Scientist: How does a small helical binder grip a surface where greasy leucine and isoleucine side chains sit beside charges of both signs? That is the problem at this site on a Vagococcus protein containing a type IV Mrr restriction endonuclease domain.

The target sequence is: MQRKIQHLLIDDELRKIDDMTGRQFELYLAKLLTINGYQTEVTQASGDQGVDIIAKKNGQTYAIQAKRYVNSVSNKAVQEVFSGKQYYNLQHAIVVTNNTFTKSAKELADKTHVTLMDREDLRKLIENAINIKPEKFML

The starting minibinder, our first baseline, is: DETFDRIIKFKKIYNKAKKKVKEKSSKMDKKLAQLVYSLLRKAQDYLSDPDPTEEDIDRLEEILDALEEVLED

Here is the predicted structure of the unmutated complex.
Amino acid sequence: MQRKIQHLLIDDELRKIDDMTGRQFELYLAKLLTINGYQTEVTQASGDQGVDIIAKKNGQTYAIQAKRYVNSVSNKAVQEVFSGKQYYNLQHAIVVTNNTFTKSAKELADKTHVTLMDREDLRKLIENAINIKPEKFML
Amino acid sequence: DETFDRIIKFKKIYNKAKKKVKEKSSKMDKKLAQLVYSLLRKAQDYLSDPDPTEEDIDRLEEILDALEEVLED
Repeated sequence: MQRKIQHLLIDDELRKIDDMTGRQFELYLAKLLTINGYQTEVTQASGDQGVDIIAKKNGQTYAIQAKRYVNSVSNKAVQEVFSGKQYYNLQHAIVVTNNTFTKSAKELADKTHVTLMDREDLRKLIENAINIKPEKFML
Repeated sequence: DETFDRIIKFKKIYNKAKKKVKEKSSKMDKKLAQLVYSLLRKAQDYLSDPDPTEEDIDRLEEILDALEEVLED
């Protein structure tokens, strides 16, 4: 029963993400990462230097670009977050999407050591957040 | 019209579920109780929308079905 409820909660969150604006997704992802133990800072509304979120965890620093797309994310996102990582002098670069990545995005990410988090990776982040901080309002 | 009738029905189901959660939550596994409260909050959020889509109402029905299942005696 707990797994069925968790599955339904996760699916509902993913459906909500699919209806978000890009900015809403950036803010949502920052909250999701905070629950998962990151310290987060959201950049300007339009994104700055290809970085939407700057995150820190366990002494590591991350440049994160959030892409809420109806289609696969191209290698442009990888180029942007890599440049942004260099601009902000951060250790790691990540692209997170509610969708998938093109083959060219995956190839560039491998060569540049950019981490790609697709829809299934996002699902795992949501699952972990539900496990850490489930709803606790007493009625 | 049809959407409105569904919303009224689901409000009744939600209120009944909310009462059952209040009665049973202290006797549930702590993790399960927290997940059930998450479902209740989602149902409340859907019911608070003044202009829900058909998809929103379908999602609300799924959540209420899960609540009824976990709370059944």

Colleague: All the structures and binding effects here are computed, and none is measured. Every edit is to the binder.

Scientist: Take L39N, R41E and I63R together. On the binder's second helix, L39 packs against target I5 and L9, and R41 against E135. On the third, I63 grazes target L8 and D12. What does this mutant do to the strength of the complex?

Colleague: It greatly weakens it, by prediction. No reliable pose emerges. Polar side chains facing a greasy patch are a plausible cause, but the edits can't be separated.

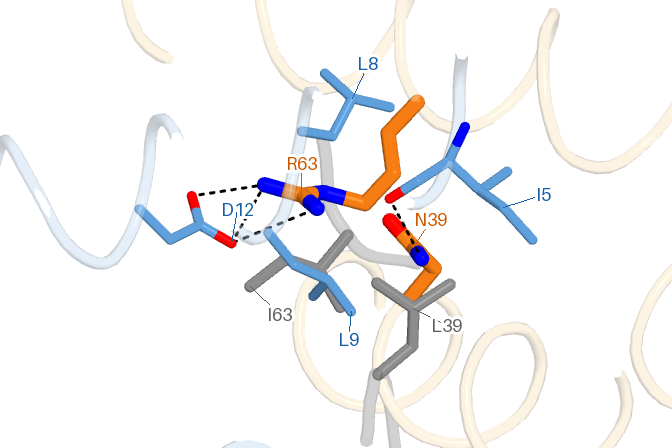
L39N and I63R near target I5, L8, L9 and D12, with old side chains gray, new ones orange and target residues blue. Each close-up shows one of several predicted models, with close polar atoms joined by dashes; the discussion ignores those that don't recur across predictions.

Scientist: Tell me if I63M alone, replacing that same lightly engaged isoleucine, compromises binding.

Colleague: It doesn't; predicted binding strengthens. M63 packs against target D12, although binder K31 stops packing on Q2. The longer, flexible methionine probably reaches where branched isoleucine couldn't. I63M joins the baseline.

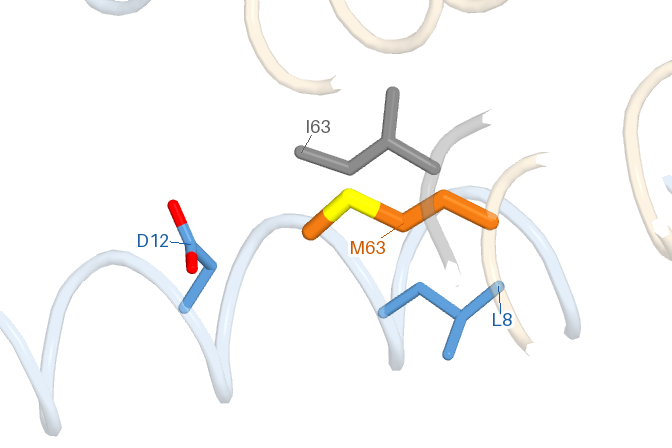
I63M beside target L8 and D12.

Scientist: Binder K31, on the second helix, rests on target N131 and hydrogen-bonds to its backbone. Up, down or flat: how does K31R affect binding?

Colleague: Flat, in the prediction. R31 loses those contacts and only brushes Q2, suggesting that they contribute little. The baseline keeps lysine.

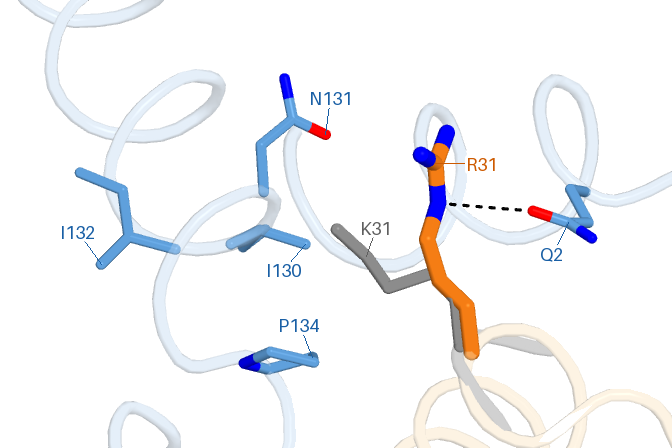
K31R near target Q2, N131 and P134.

Scientist: V36, also on the binder's second helix, only skims target I5. What does V36A do to the complex?

Colleague: It is predicted to weaken it. A36 makes no lasting target contact, and binder L39 loses its packing on target L8. Valine may help position its neighbors, so it stays.

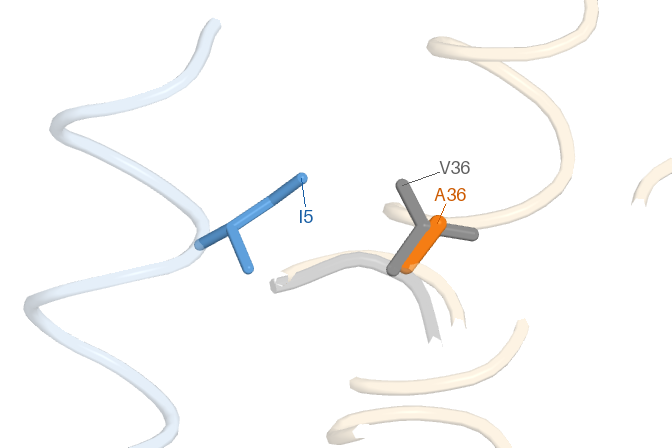
V36A beside target I5.

Scientist: Next are K31A, Q34N and M63G. The old side chains touch target N131, P134 and D12, respectively. Tell me if they compromise binding.

Colleague: Yes, predicted binding suffers badly, with no dependable pose. All three side chains shrink, and glycine tends to destabilize helices, so lost packing and a looser fold could both contribute.

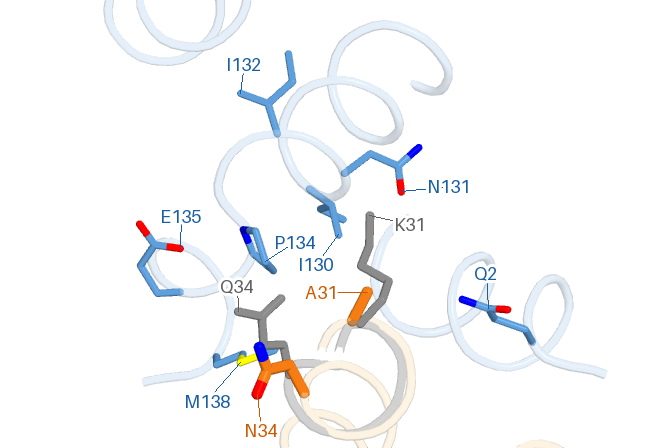
Q34N and K31A near target Q2, N131 and P134.

Scientist: Binder S38 packs on target L9 and M138 and hydrogen-bonds to the backbone of P134. On the third helix, E55 forms a salt bridge with target R15, and V70 covers M1 and I5. Up, down or flat for S38G, E55Y and V70T?

Colleague: Far down, as modelled. G38 loses the hydrogen bond and hardly reaches L9 or M138. Y55 trades the salt bridge for packing on R15, while T70 keeps valine's partners but is more polar. Any of these could be costly.

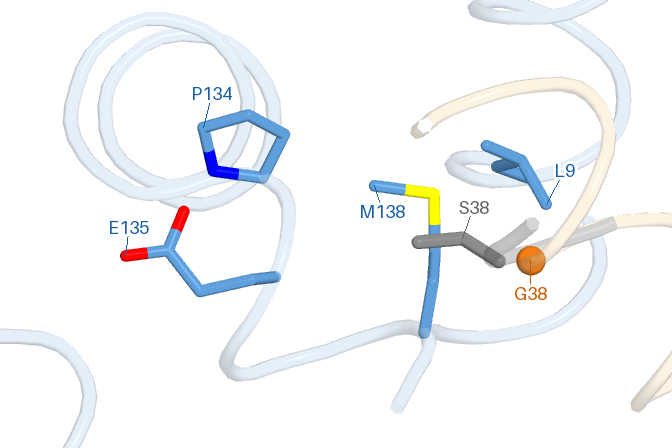
S38G near target L9, P134 and M138.

Scientist: What do E55Y, E69H and V70D do to the complex? Besides the contacts of E55 and V70, these involve binder E69, which packs on target M1 and pairs with K4.

Colleague: They sharply weaken the predicted complex, leaving no trustworthy pose. Removing two salt-bridging glutamates and putting a charge against greasy M1 and I5 may all play a part.

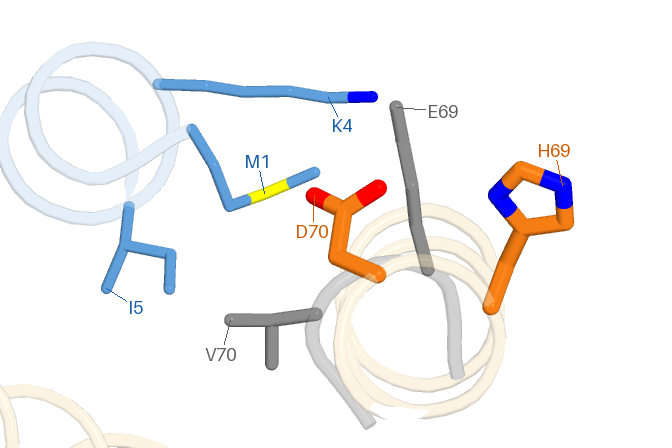
V70D and E69H laid onto the baseline's pose, near target M1, K4 and I5.

Scientist: Binder K42, on the second helix, packs on target L9, D12 and M138 and forms salt bridges with D12 and E13. Tell me if K42Q compromises binding when combined with Q34L and E69Y, at the positions facing P134 and K4.

Colleague: Yes, severely, according to the prediction, and no pose is convincing. Neither glutamine nor tyrosine can form the old salt bridges, a likely cost, though Q34L may contribute too.

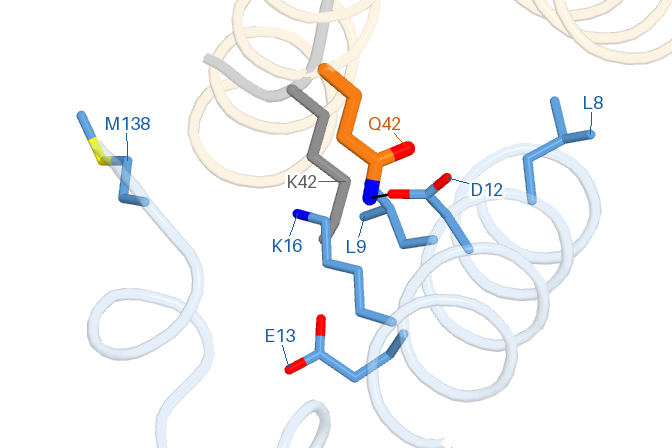
K42Q near target L9, D12, E13 and M138.

Scientist: A66, on the binder's third helix, lightly touches target M1, K4 and L8. Up, down or flat for A66V?

Colleague: Predicted binding is flat. V66 packs on K4 and L8, and binder L35 and E62 gain packing on I5 and L8. The contacts don't explain why this brings no benefit. Alanine stays.

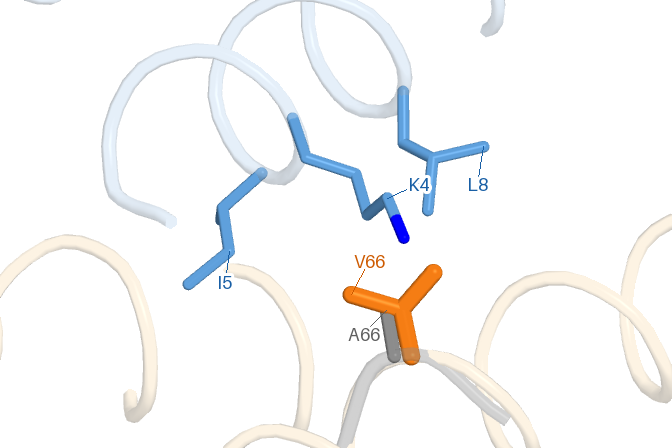
A66V near target K4, I5 and L8.

Scientist: Binder Y46 lies against target D12 and hydrogen-bonds to it. What does Y46E do to the complex, together with K42R and E55D at the positions pairing with D12, E13 and R15?

Colleague: It weakens greatly in the prediction. R42 keeps both salt bridges and bonds to the backbone of target F137, though it lies near positive K16. E46 leaves D12 for R15, and the shorter D55 loses touch with the target. Binder S38 switches its backbone bond from P134 to F137. The new contacts apparently can't make up for the losses.

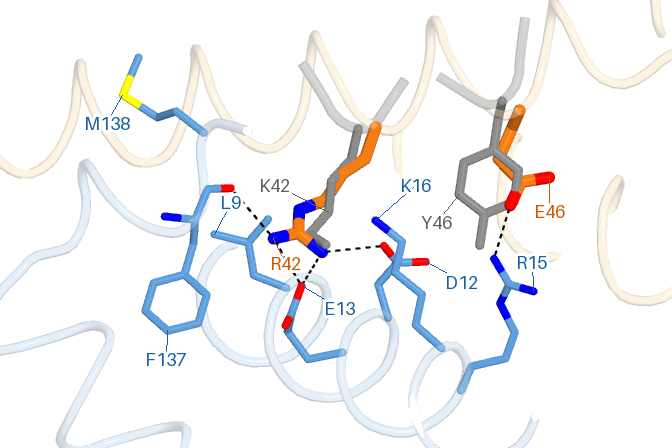
K42R and Y46E near target D12, E13, R15 and F137.

Scientist: Now K42R comes with L39M and D45Q. Binder K42 holds the acidic pair, L39 covers target I5, L8 and L9, and D45 grazes L139. Tell me if binding is compromised.

Colleague: No, predicted binding is intact, at about the baseline's level. M39 covers the same patch, R42 retains the salt bridges, and both R42 and Q45 bond to the backbone of L139. Binder Q34 and S38 lose their packing and hydrogen bond, respectively, with P134. Preserving the chemistry at 39 and 42 seems tolerable, but these edits aren't carried forward.

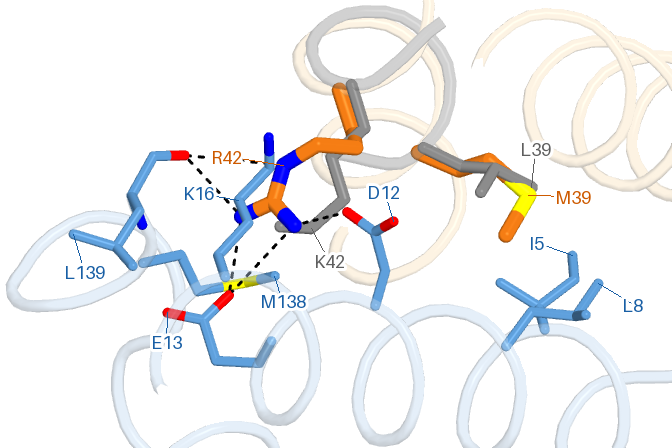
K42R and L39M near target I5, L8, D12, E13 and L139.

Scientist: Up, down or flat for L39F, K42F and E62F? Binder L39 sits on the greasy patch, K42 pairs with the acids, and E62 skims target L8.

Colleague: Steeply down, by prediction, with no credible pose. Rigid rings may crowd the interface, and F42 offers no charge to D12 and E13.

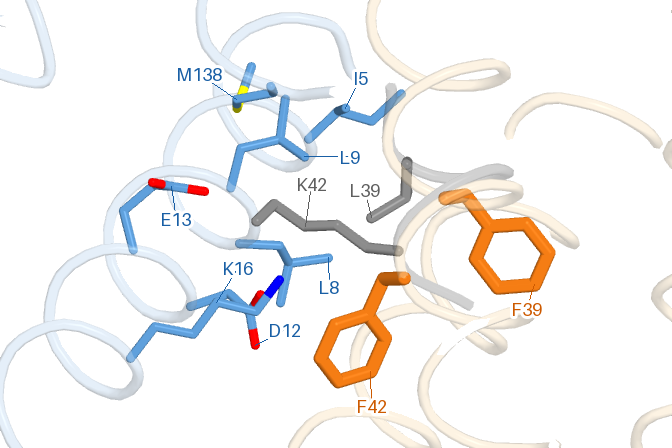
K42F and L39F laid onto the baseline's pose, near target I5, L9, D12 and E13.

Scientist: What do L32F, L39A and R41K do to the complex? Binder L32 packs on target Q2, L39 on I5, L8 and L9, and R41 has no steady partner in this baseline.

Colleague: They weaken it heavily in the modelling, and the pose is unresolved. Alanine is probably too short to cover leucine's patch, though the other edits could share the blame.

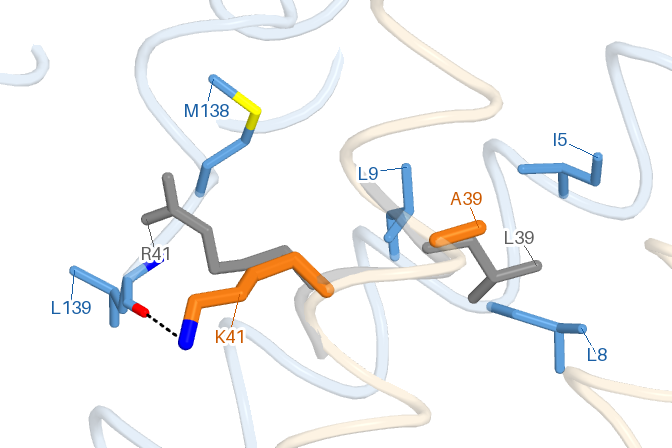
L39A and R41K near target I5, L8, L9 and M138.

Scientist: Tell me if R41W, K42D and V70Y compromise binding. They replace the binder's unpartnered arginine, the lysine facing target D12 and E13, and the valine on M1 and I5.

Colleague: Yes, the predicted loss is large, and no reliable pose remains. D42 would be expected to repel the acidic pair, and the bulky rings may add clashes.

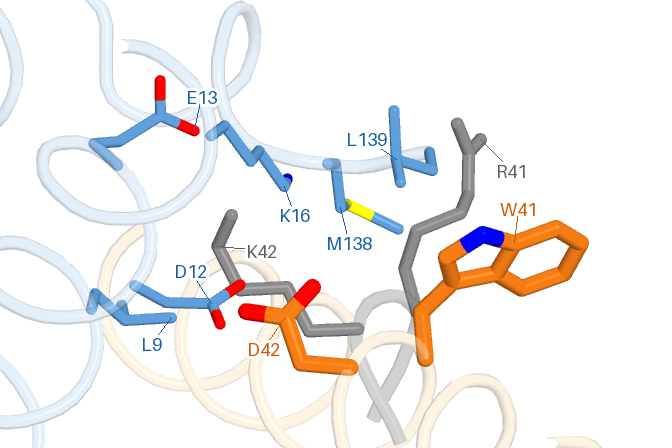
K42D and R41W near target D12, E13, M138 and L139.

Scientist: Back to binder V36, at the edge of target I5. Up, down or flat for V36F?

Colleague: Down, as computed. F36 does pack on I5, and binder E62 gains L8, but E69 loses M1. Since alanine also scores below valine, this position seems to suit an intermediate size.

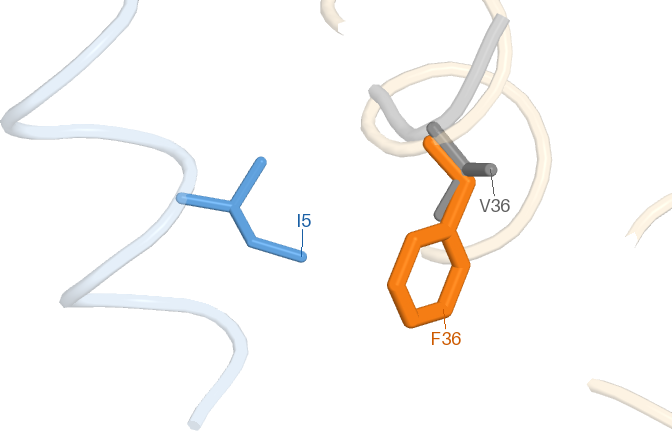
V36F beside target I5.

Scientist: What do R41Y, Y46M and E62L do to the complex? Binder R41 lacks a steady contact, Y46 bonds to target D12, and E62 brushes L8.

Colleague: They weaken it greatly, the prediction says. Y41 packs on target M138, L62 still only brushes L8, and M46 loses D12. Both mutants lacking Y46 fare poorly, hinting that its ring and hydroxyl matter, though neither isolates it.

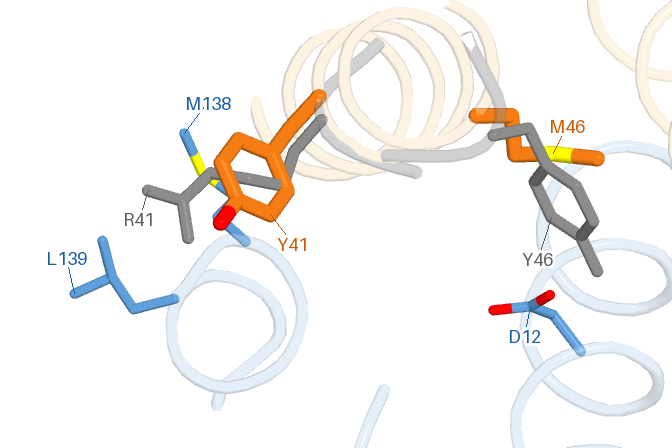
R41Y and Y46M near target D12, M138 and L139.

Scientist: Binder R59 packs against target R15 despite their like charges, E55 pairs with R15, and Q34 rests on P134. Tell me if Q34E, E55W and R59E compromise binding.

Colleague: Yes, drastically in the prediction, with no dependable pose. E59 might be expected to attract R15, but any such benefit seems outweighed, perhaps by losing the E55 salt bridge or putting a charge beside P134.

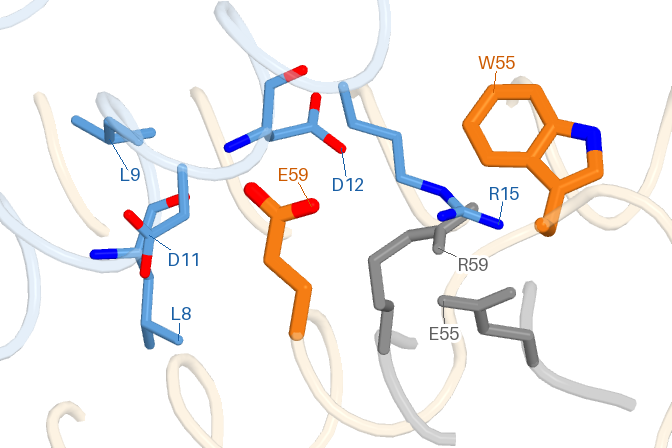
R59E and E55W laid onto the baseline's pose, near target D12 and R15.

Scientist: Up, down or flat for K31R, S38M and L67I? Binder K31 touches target N131, S38 touches L9, P134 and M138, and third-helix L67 has no steady target contact.

Colleague: Up, by prediction, and all three join the baseline. M38 packs among target L9, I130, P134, F137 and M138. R31 packs on Q2 and bonds to N131, while I67 stays off the interface. Binder K18, Q34 and L35 gain packing on L139, M138 and I5, while L39 loses L8 and V70 loses I5. Methionine filling a hydrophobic pocket is a plausible explanation, since K31R alone changes little, but S38M isn't separated from its companions.

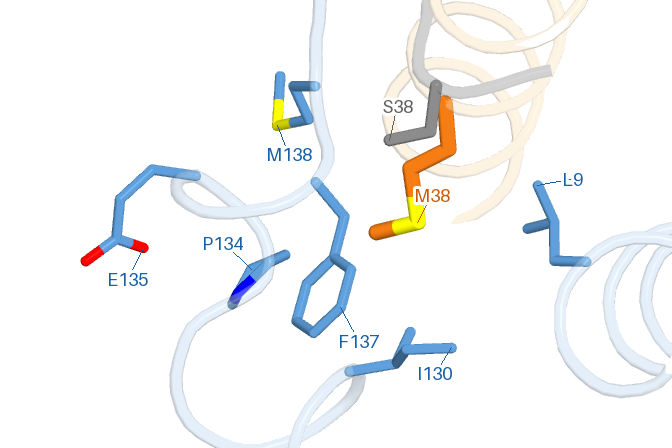
S38M among target L9, I130, P134, F137 and M138.

Scientist: Which design is best overall?

Colleague: That one, carrying K31R, S38M, I63M and L67I. Its modelled interface is confident, and it is predicted to bind far better than the start.

Its sequence is: DETFDRIIKFKKIYNKAKKKVKEKSSKMDKRLAQLVYMLLRKAQDYLSDPDPTEEDIDRLEEMLDAIEEVLED

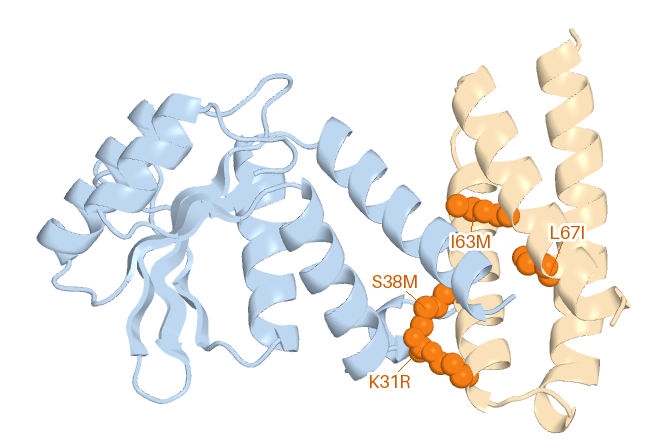
The whole final complex, with the target pale blue, the binder pale orange and side chains that differ from the start as orange spheres.

Scientist: So what does this target want from a binder?

Colleague: The predictions favor a hydrophobic center on the second helix: L35 and leucine or methionine at 39 against target I5 and L9, with M38 reaching toward I130, F137 and M138. Beside it, they favor a positive side chain at 42 for D12 and E13, and Y46 bonding to D12. On the third helix, M63 against D12 is the one gain shown by a single edit. E69 pairs with target K4, V70 covers M1, and E55 seems worth keeping near R15.

They disfavor both shrinking V36 to alanine and enlarging it to phenylalanine. Less certainly, because those edits come in groups, they argue against polar, tiny or aromatic residues at 39, losing the positive charge at 42, glycine in the contact helices, and polar or bulky replacements at 70. Extra contacts alone don't guarantee stronger predicted binding.